Researcher: An isoleucine on a strand of bacterial phosphomannomutase lies among the aromatic side chains of a modelled nanobody.

The target sequence is: MKQLIAFDLDGTLAESKQPLADDMGEALAALLDVADVAVISGGDWPQFDKQVASRLPERADRSRLWLMPTTGTKLYRFANVWTQIYAELFDDGQKKAIFAAFDDALKATGFVPAQTWGERIEDRGSQITFSALGQEAPLEAKSKWDPDFAKRKIIQADLRKRLPGLSINMGGATSIDITREGVDKAYALKKLRDASEIALDKMMFIGDAIFPGGNDYPAKQLGLDTVRVRDPQETLSVIATIIACQK

The starting nanobody is: EVQLVESGGGLVQPGGSLRLSCAASGRISRFKYMAWYRQAPGKGRELVAGILWNGFKYYADSVKGRFTISRDNAKNTLYLQMNSLRPEDTAVYYCAAARRSRRRRTRLSSWGDWYWGQGTLVTVSS

This is the structural model for those sequences.
């Protein structure tokens, strides 16, 4: 029998960036009666708190819940309050190198914008996000800057030369995300295995992007039993089935 | 019941050192996780350093290279060696530990009961 059920968050447990619906909260509470539960997502703790932690029914056994923001580079457990167990952050030297590489890559590629709005760097500790026009740029300016990803593909290629061993991914309309190399759902599940002492073959993963190139596909590649769902409504049916089979 | 008692806090000048101790009333070899957290006035509680049952250690970025977590199973004590102290390290430092509850032994993987100490104040000021 499976001892731990791991989920992606957005598109699986909840609509993108929305809190759990009440019926999902009740479903997770019932699942926690029969298994440990993990939630693994790229979002940081404030998103996890708003979407999941604060939405669970009072009866839910939070002691069996494993919340893994930033794709498992952080882990939170419940100990009367939600408590950070570890955080694998970039050190100051790595951050300085990343900041300098952004500046240098923009100059080398020639995509230095004439105007920026607000901060261009968001430091989440274990992830650094660059917004080419700044985080406060008007929507019209953002949508016109790189609609076909062409500029960011060139910037990405340059950054890969400057930052070997880091993962460089495009996000949103103007953003580039920097993380440690190898941080994906498989990385998170291995961290979970080590912290929980539950073997990977006693886990399963449920997500909406379990296909080649999808964010959840590394879980399948790692060898877990997986279930691809279309939306949170399908996830409810999967949870009900798991509970029935655990009896 | 396990009790955790912190000691070793005090007033120290910037650049100085302190060693915090967390004495446990029970066997610490049974803990799956032990850690030091701190809380500065008006701020939330934050992880300083943690140690897993298998010896893996984690440090907050702000203390890496300056602080060292360790445990002594024979003395049932968790330590935090704090070097090169800065005014921003001023906080109440808490010892925390998690182990499997005897009432919850049906799952080897689940962290059970959590224990927190009362805290020890560290003030870094000239």

Modeller: Every structure and binding effect here is a computed estimate, presumably reasonable but not measured. Numbering runs sequentially along each chain, without an antibody scheme.

Researcher: Does Y33V+R107E+S109N gain or lose affinity against the start?

Modeller: It is predicted to lose heavily. In CDR1, Y33 rests on target I85 and hydrogen-bonds to its backbone. In CDR3, R107 lies against the like-charged target R64, and S109 against target I198. The variant has no reliable placement, and no single replacement can be blamed. The start remains the incumbent, the design each trial builds on.

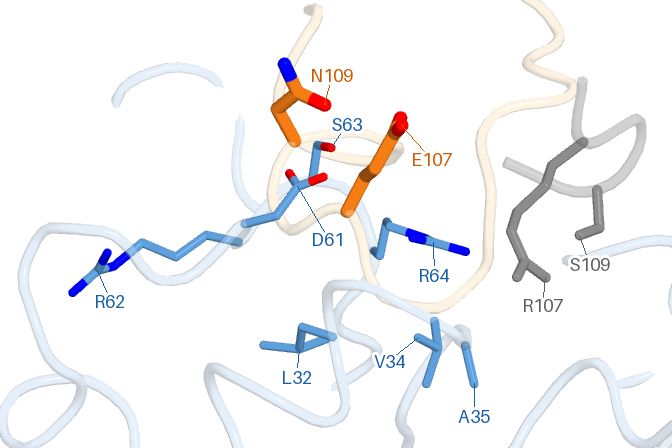
S109N and R107E overlaid on the earlier pose near target V34, S63 and R64, with old side chains gray, new ones orange and target residues blue. Only one of the repeated predictions is pictured each time, with dashes for its possible hydrogen bonds; the text follows the consensus of the predictions, so the two can differ.

Researcher: S109I alone: keep or toss?

Modeller: Toss; predicted binding is far worse. Serine fits against target I198, whereas isoleucine leaves the binding mode uncertain. This spot may need a small, polar side chain.

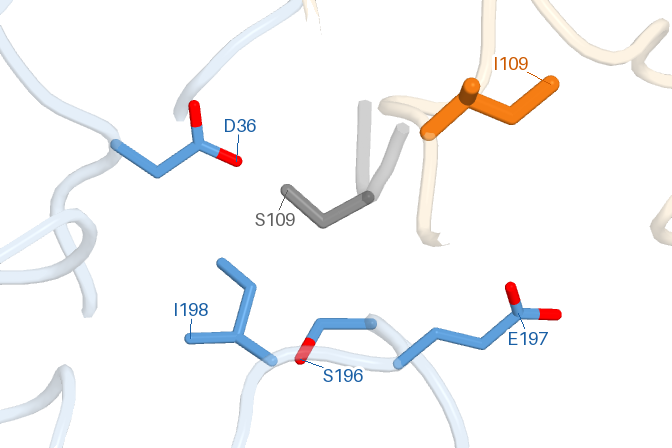
S109I overlaid on the earlier pose, near target D36, E197 and I198.

Researcher: Is W53R expected to keep, gain or lose binding?

Modeller: Likely to gain, and it becomes the incumbent. This CDR2 tryptophan leans on target E197 and hydrogen-bonds to it. Arginine forms a salt bridge instead, and its positive charge probably suits the carboxylate better.

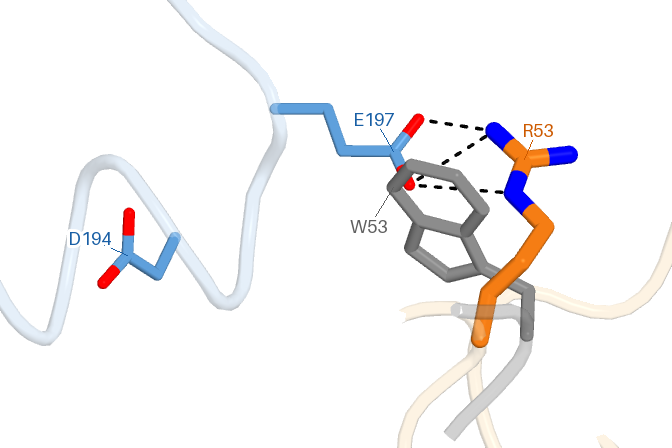
W53R beside target D194 and E197.

Researcher: Is F56L+T106R likely to strengthen binding?

Modeller: Yes, likely, so both carry forward. CDR2 position 56 only grazes target D194 either way. In CDR3, T106 hardly reaches target R64, while R106 hydrogen-bonds to it through its own backbone. Binder Y58 also meets target I85, and binder W114 bonds to the backbone of target F78. The credit cannot be divided.

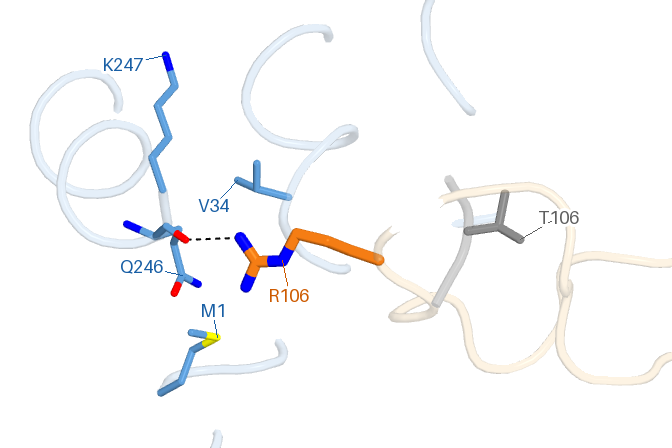
T106R near target V34, Q246 and K247, with the old binder overlaid on the new pose.

Researcher: Tell me whether Y33D+R53N+S110Y gains or loses affinity.

Modeller: Predicted affinity falls sharply, so the incumbent stays. The trial removes the ring on target I85, the charge paired with target E197, and a CDR3 serine that bonds to target D36 and touches target W66. Any of these could matter, and no dependable pose emerges.

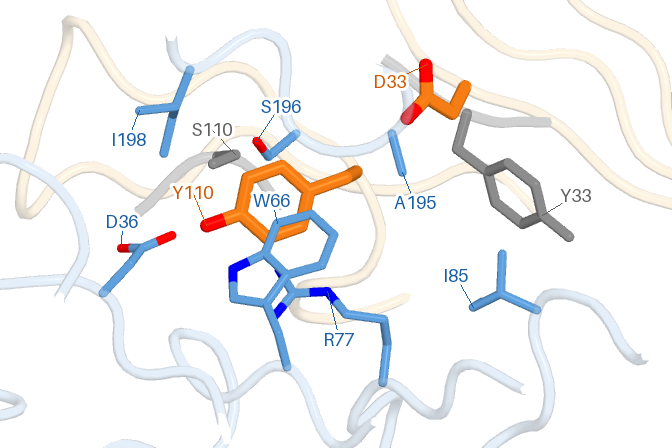
S110Y and Y33D overlaid on the earlier pose, near target D36, W66 and I85.

Researcher: Keep or toss K32R+R106G+L108R?

Modeller: Keep all three; modelled binding improves. CDR1 position 32 trades its salt bridge with target E197 for packing, G106 has no lasting contact, and CDR3 position 108 still only brushes the target. Binder R107 takes over the backbone bond to target R64 and settles against target Q3. The loop may sit better, though these contacts do not clearly explain the gain.

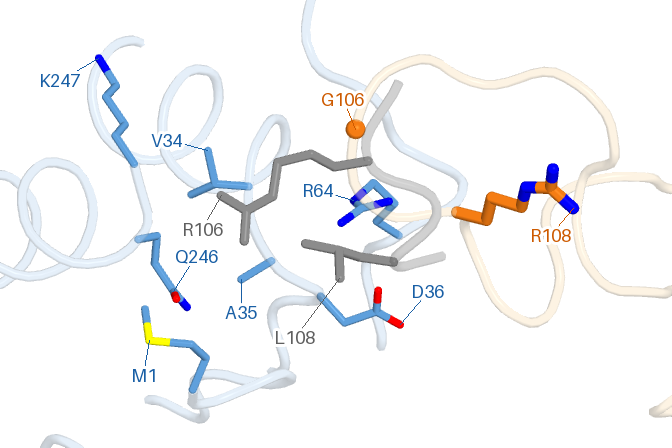
R106G and L108R near target V34, D36 and R64.

Researcher: Should R30S+R32L keep, gain or lose binding?

Modeller: It is likely to keep about the same binding, and the incumbent stands. CDR1 position 30 has no stable contact either way, and leucine lies on target E197 as arginine does. Binder R107 leaves target Q3. A charge at binder position 32 seems dispensable.

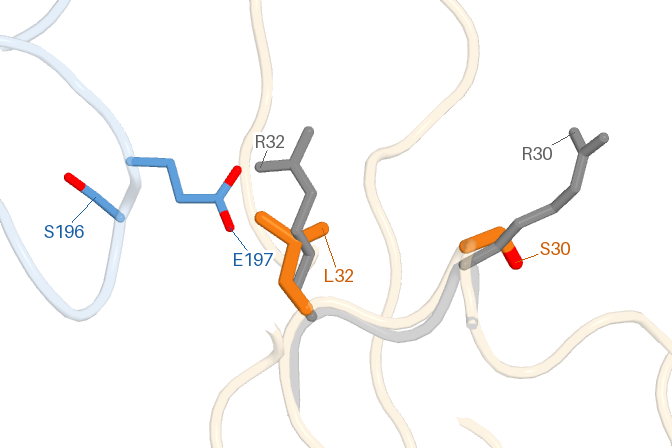
R32L and R30S with target S196 and E197.

Researcher: Is R32Y+Y59N+R107K likely to bind more strongly?

Modeller: No, probably much more weakly, so it is dropped. Position 32 moves from target E197 to target W66 and R77, and CDR2 position 59 loses its faint touch on target A87. K107 retains neither the packing on target Q3 nor the bond to target R64. This trial cannot separate those effects.

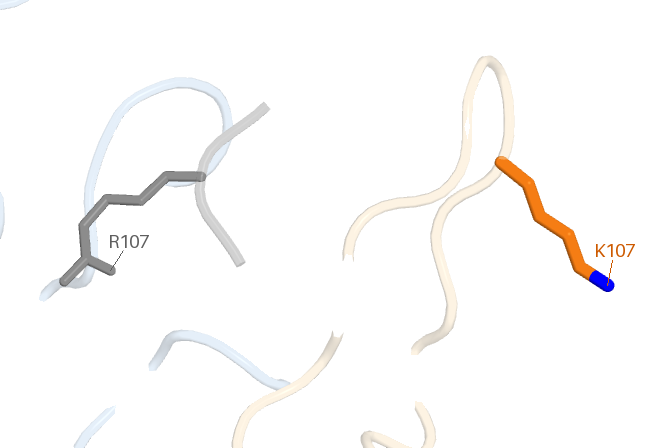
R107K, with the old binder overlaid on the new pose and no target residue close enough to draw.

Researcher: Does R32Y+R104H gain or lose affinity?

Modeller: Neither; predicted affinity is about level, and the incumbent stays. Y32 now remains on target E197. In CDR3, previously unengaged position 104 hydrogen-bonds to target D61 and R64, but binder R107 and S109 lose bonds to target R64 and S63, perhaps cancelling the benefit. Tyrosine at 32 appears tolerable, which points suspicion in the previous trial toward Y59N, R107K or the combination.

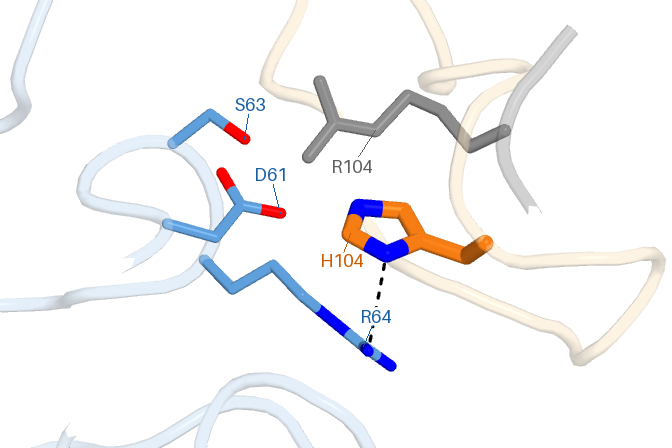
R104H with target D61, S63 and R64.

Researcher: R32W+R104K+S109G: keep or toss?

Modeller: Toss; computed binding worsens greatly. W32 leaves target E197, position 104 stays unengaged, and the nanobody shifts. The incumbent's S109 hydrogen-bonds to both the side chain and backbone of target S63, which glycine merely skims. Losing the hydroxyl and loosening the loop could contribute, although S109G is not isolated.

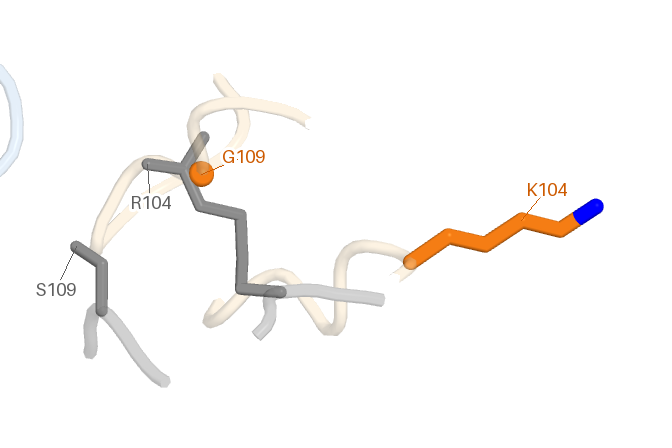
S109G and R104K, with the old binder overlaid on the new pose and no target residue within drawing range.

Researcher: What is expected of binding with R32S+W114V?

Modeller: A large loss is likely, so neither is kept. R32 lies on target E197, while W114 in CDR3 covers target A79 and I85 and bonds to the backbone of target F78. The variant cannot be placed with confidence. Since position 32 tolerates other residues, losing the broad indole is the likelier cause.

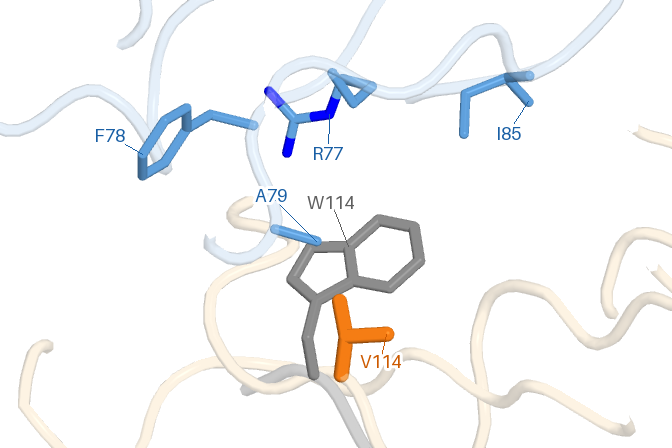
W114V with target R77, F78, A79 and I85.

Researcher: Is W111G likely to strengthen binding?

Modeller: No, it probably weakens it severely, and the incumbent stays. This CDR3 tryptophan nestles against target W66, R77, I85 and A195, bonding to the last one's backbone. Glycine holds no contact, and the pose moves. The large ring appears to anchor the loop.

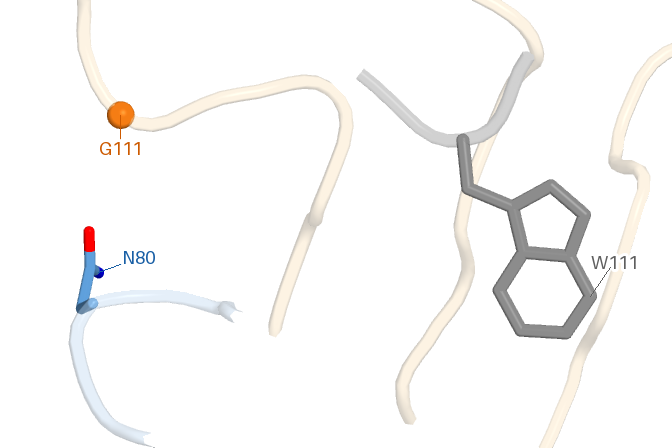
W111G near target N80, with the old binder overlaid on the new pose.

Researcher: Tell me whether L56I+G106R gains or loses affinity.

Modeller: It gains predicted affinity and becomes the incumbent. I56 presses against target D194, where leucine has no steady contact, perhaps because isoleucine branches nearer the backbone. R106, like glycine, stays unengaged, but may reshape the loop: binder R108 now lies on target R64 despite their like charges, while binder R107 lets go. Either replacement could be responsible.

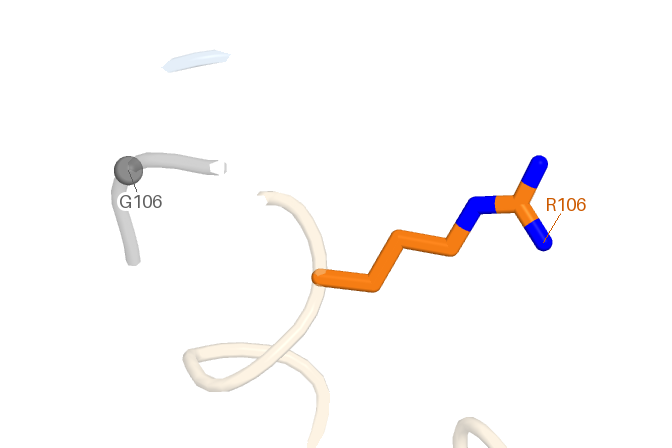
G106R, with the old binder overlaid on the new pose and no target residue near enough to show.

Researcher: Keep or toss Y33F+Y58F?

Modeller: Toss; binding is expected to be far worse. F33 still touches target I85 but cannot hydrogen-bond to its backbone without the hydroxyl. F58 in CDR2 keeps target Y86 but loses I85. Binder N54 and S109 also lose bonds to target D194 and S63. At least one of the tyrosine hydroxyls seems important.

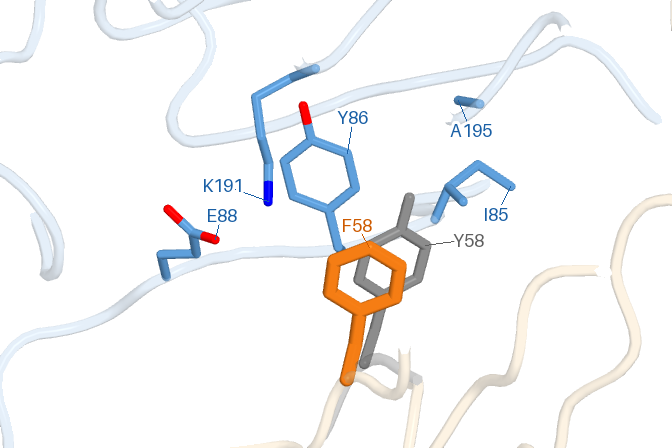
Y58F with target I85, Y86 and K191.

Researcher: Is R32N expected to keep, gain or lose binding?

Modeller: Likely to keep it about level, so the incumbent stands. The shorter asparagine scarcely reaches target E197, and binder R108 moves off target R64, suggesting that neither packing contact is essential.

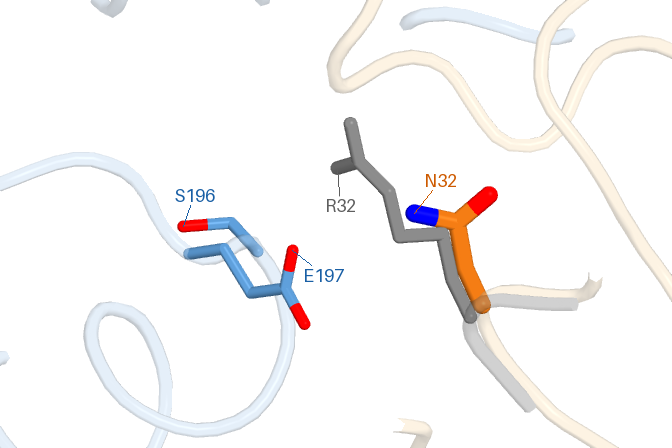
R32N beside target S196 and E197.

Researcher: Which design ranks highest overall?

Modeller: The one carrying K32R+W53R+F56I+T106R+L108R, predicted to bind far better than the start.

Its sequence is: EVQLVESGGGLVQPGGSLRLSCAASGRISRFRYMAWYRQAPGKGRELVAGILRNGIKYYADSVKGRFTISRDNAKNTLYLQMNSLRPEDTAVYYCAAARRSRRRRRRRSSWGDWYWGQGTLVTVSS

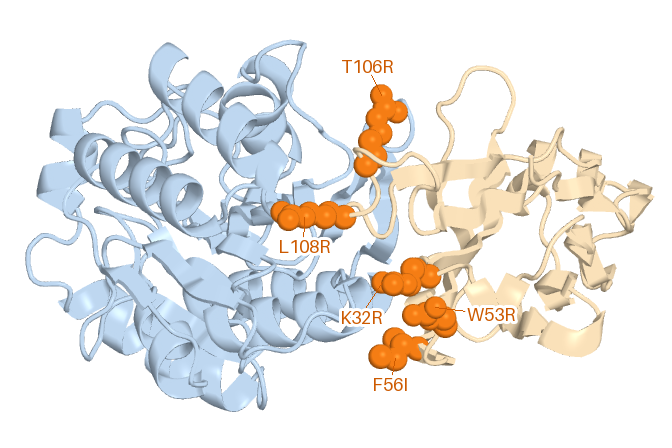
The whole final complex, with the target pale blue, the binder pale orange and side chains that differ from the start as orange spheres.

Researcher: What does this target want from a binder?

Modeller: The predictions favor aromatic side chains around target I85: tryptophan at binder position 111 and, on evidence from combined replacements, W114, Y33 and Y58. Framework Y37 and W116 extend that surface onto target T83, though neither is varied. They also favor arginine at binder position 53, opposite target E197, and a small, hydrogen-bonding serine at 109, beside target S63. Binder I56 against target D194 is supported only together with binder R106, while binder position 32 accepts varied side chains.

They argue against shrinking the CDR3 tryptophans, stripping both tyrosine hydroxyls, or putting a bulky hydrophobic residue at binder position 109.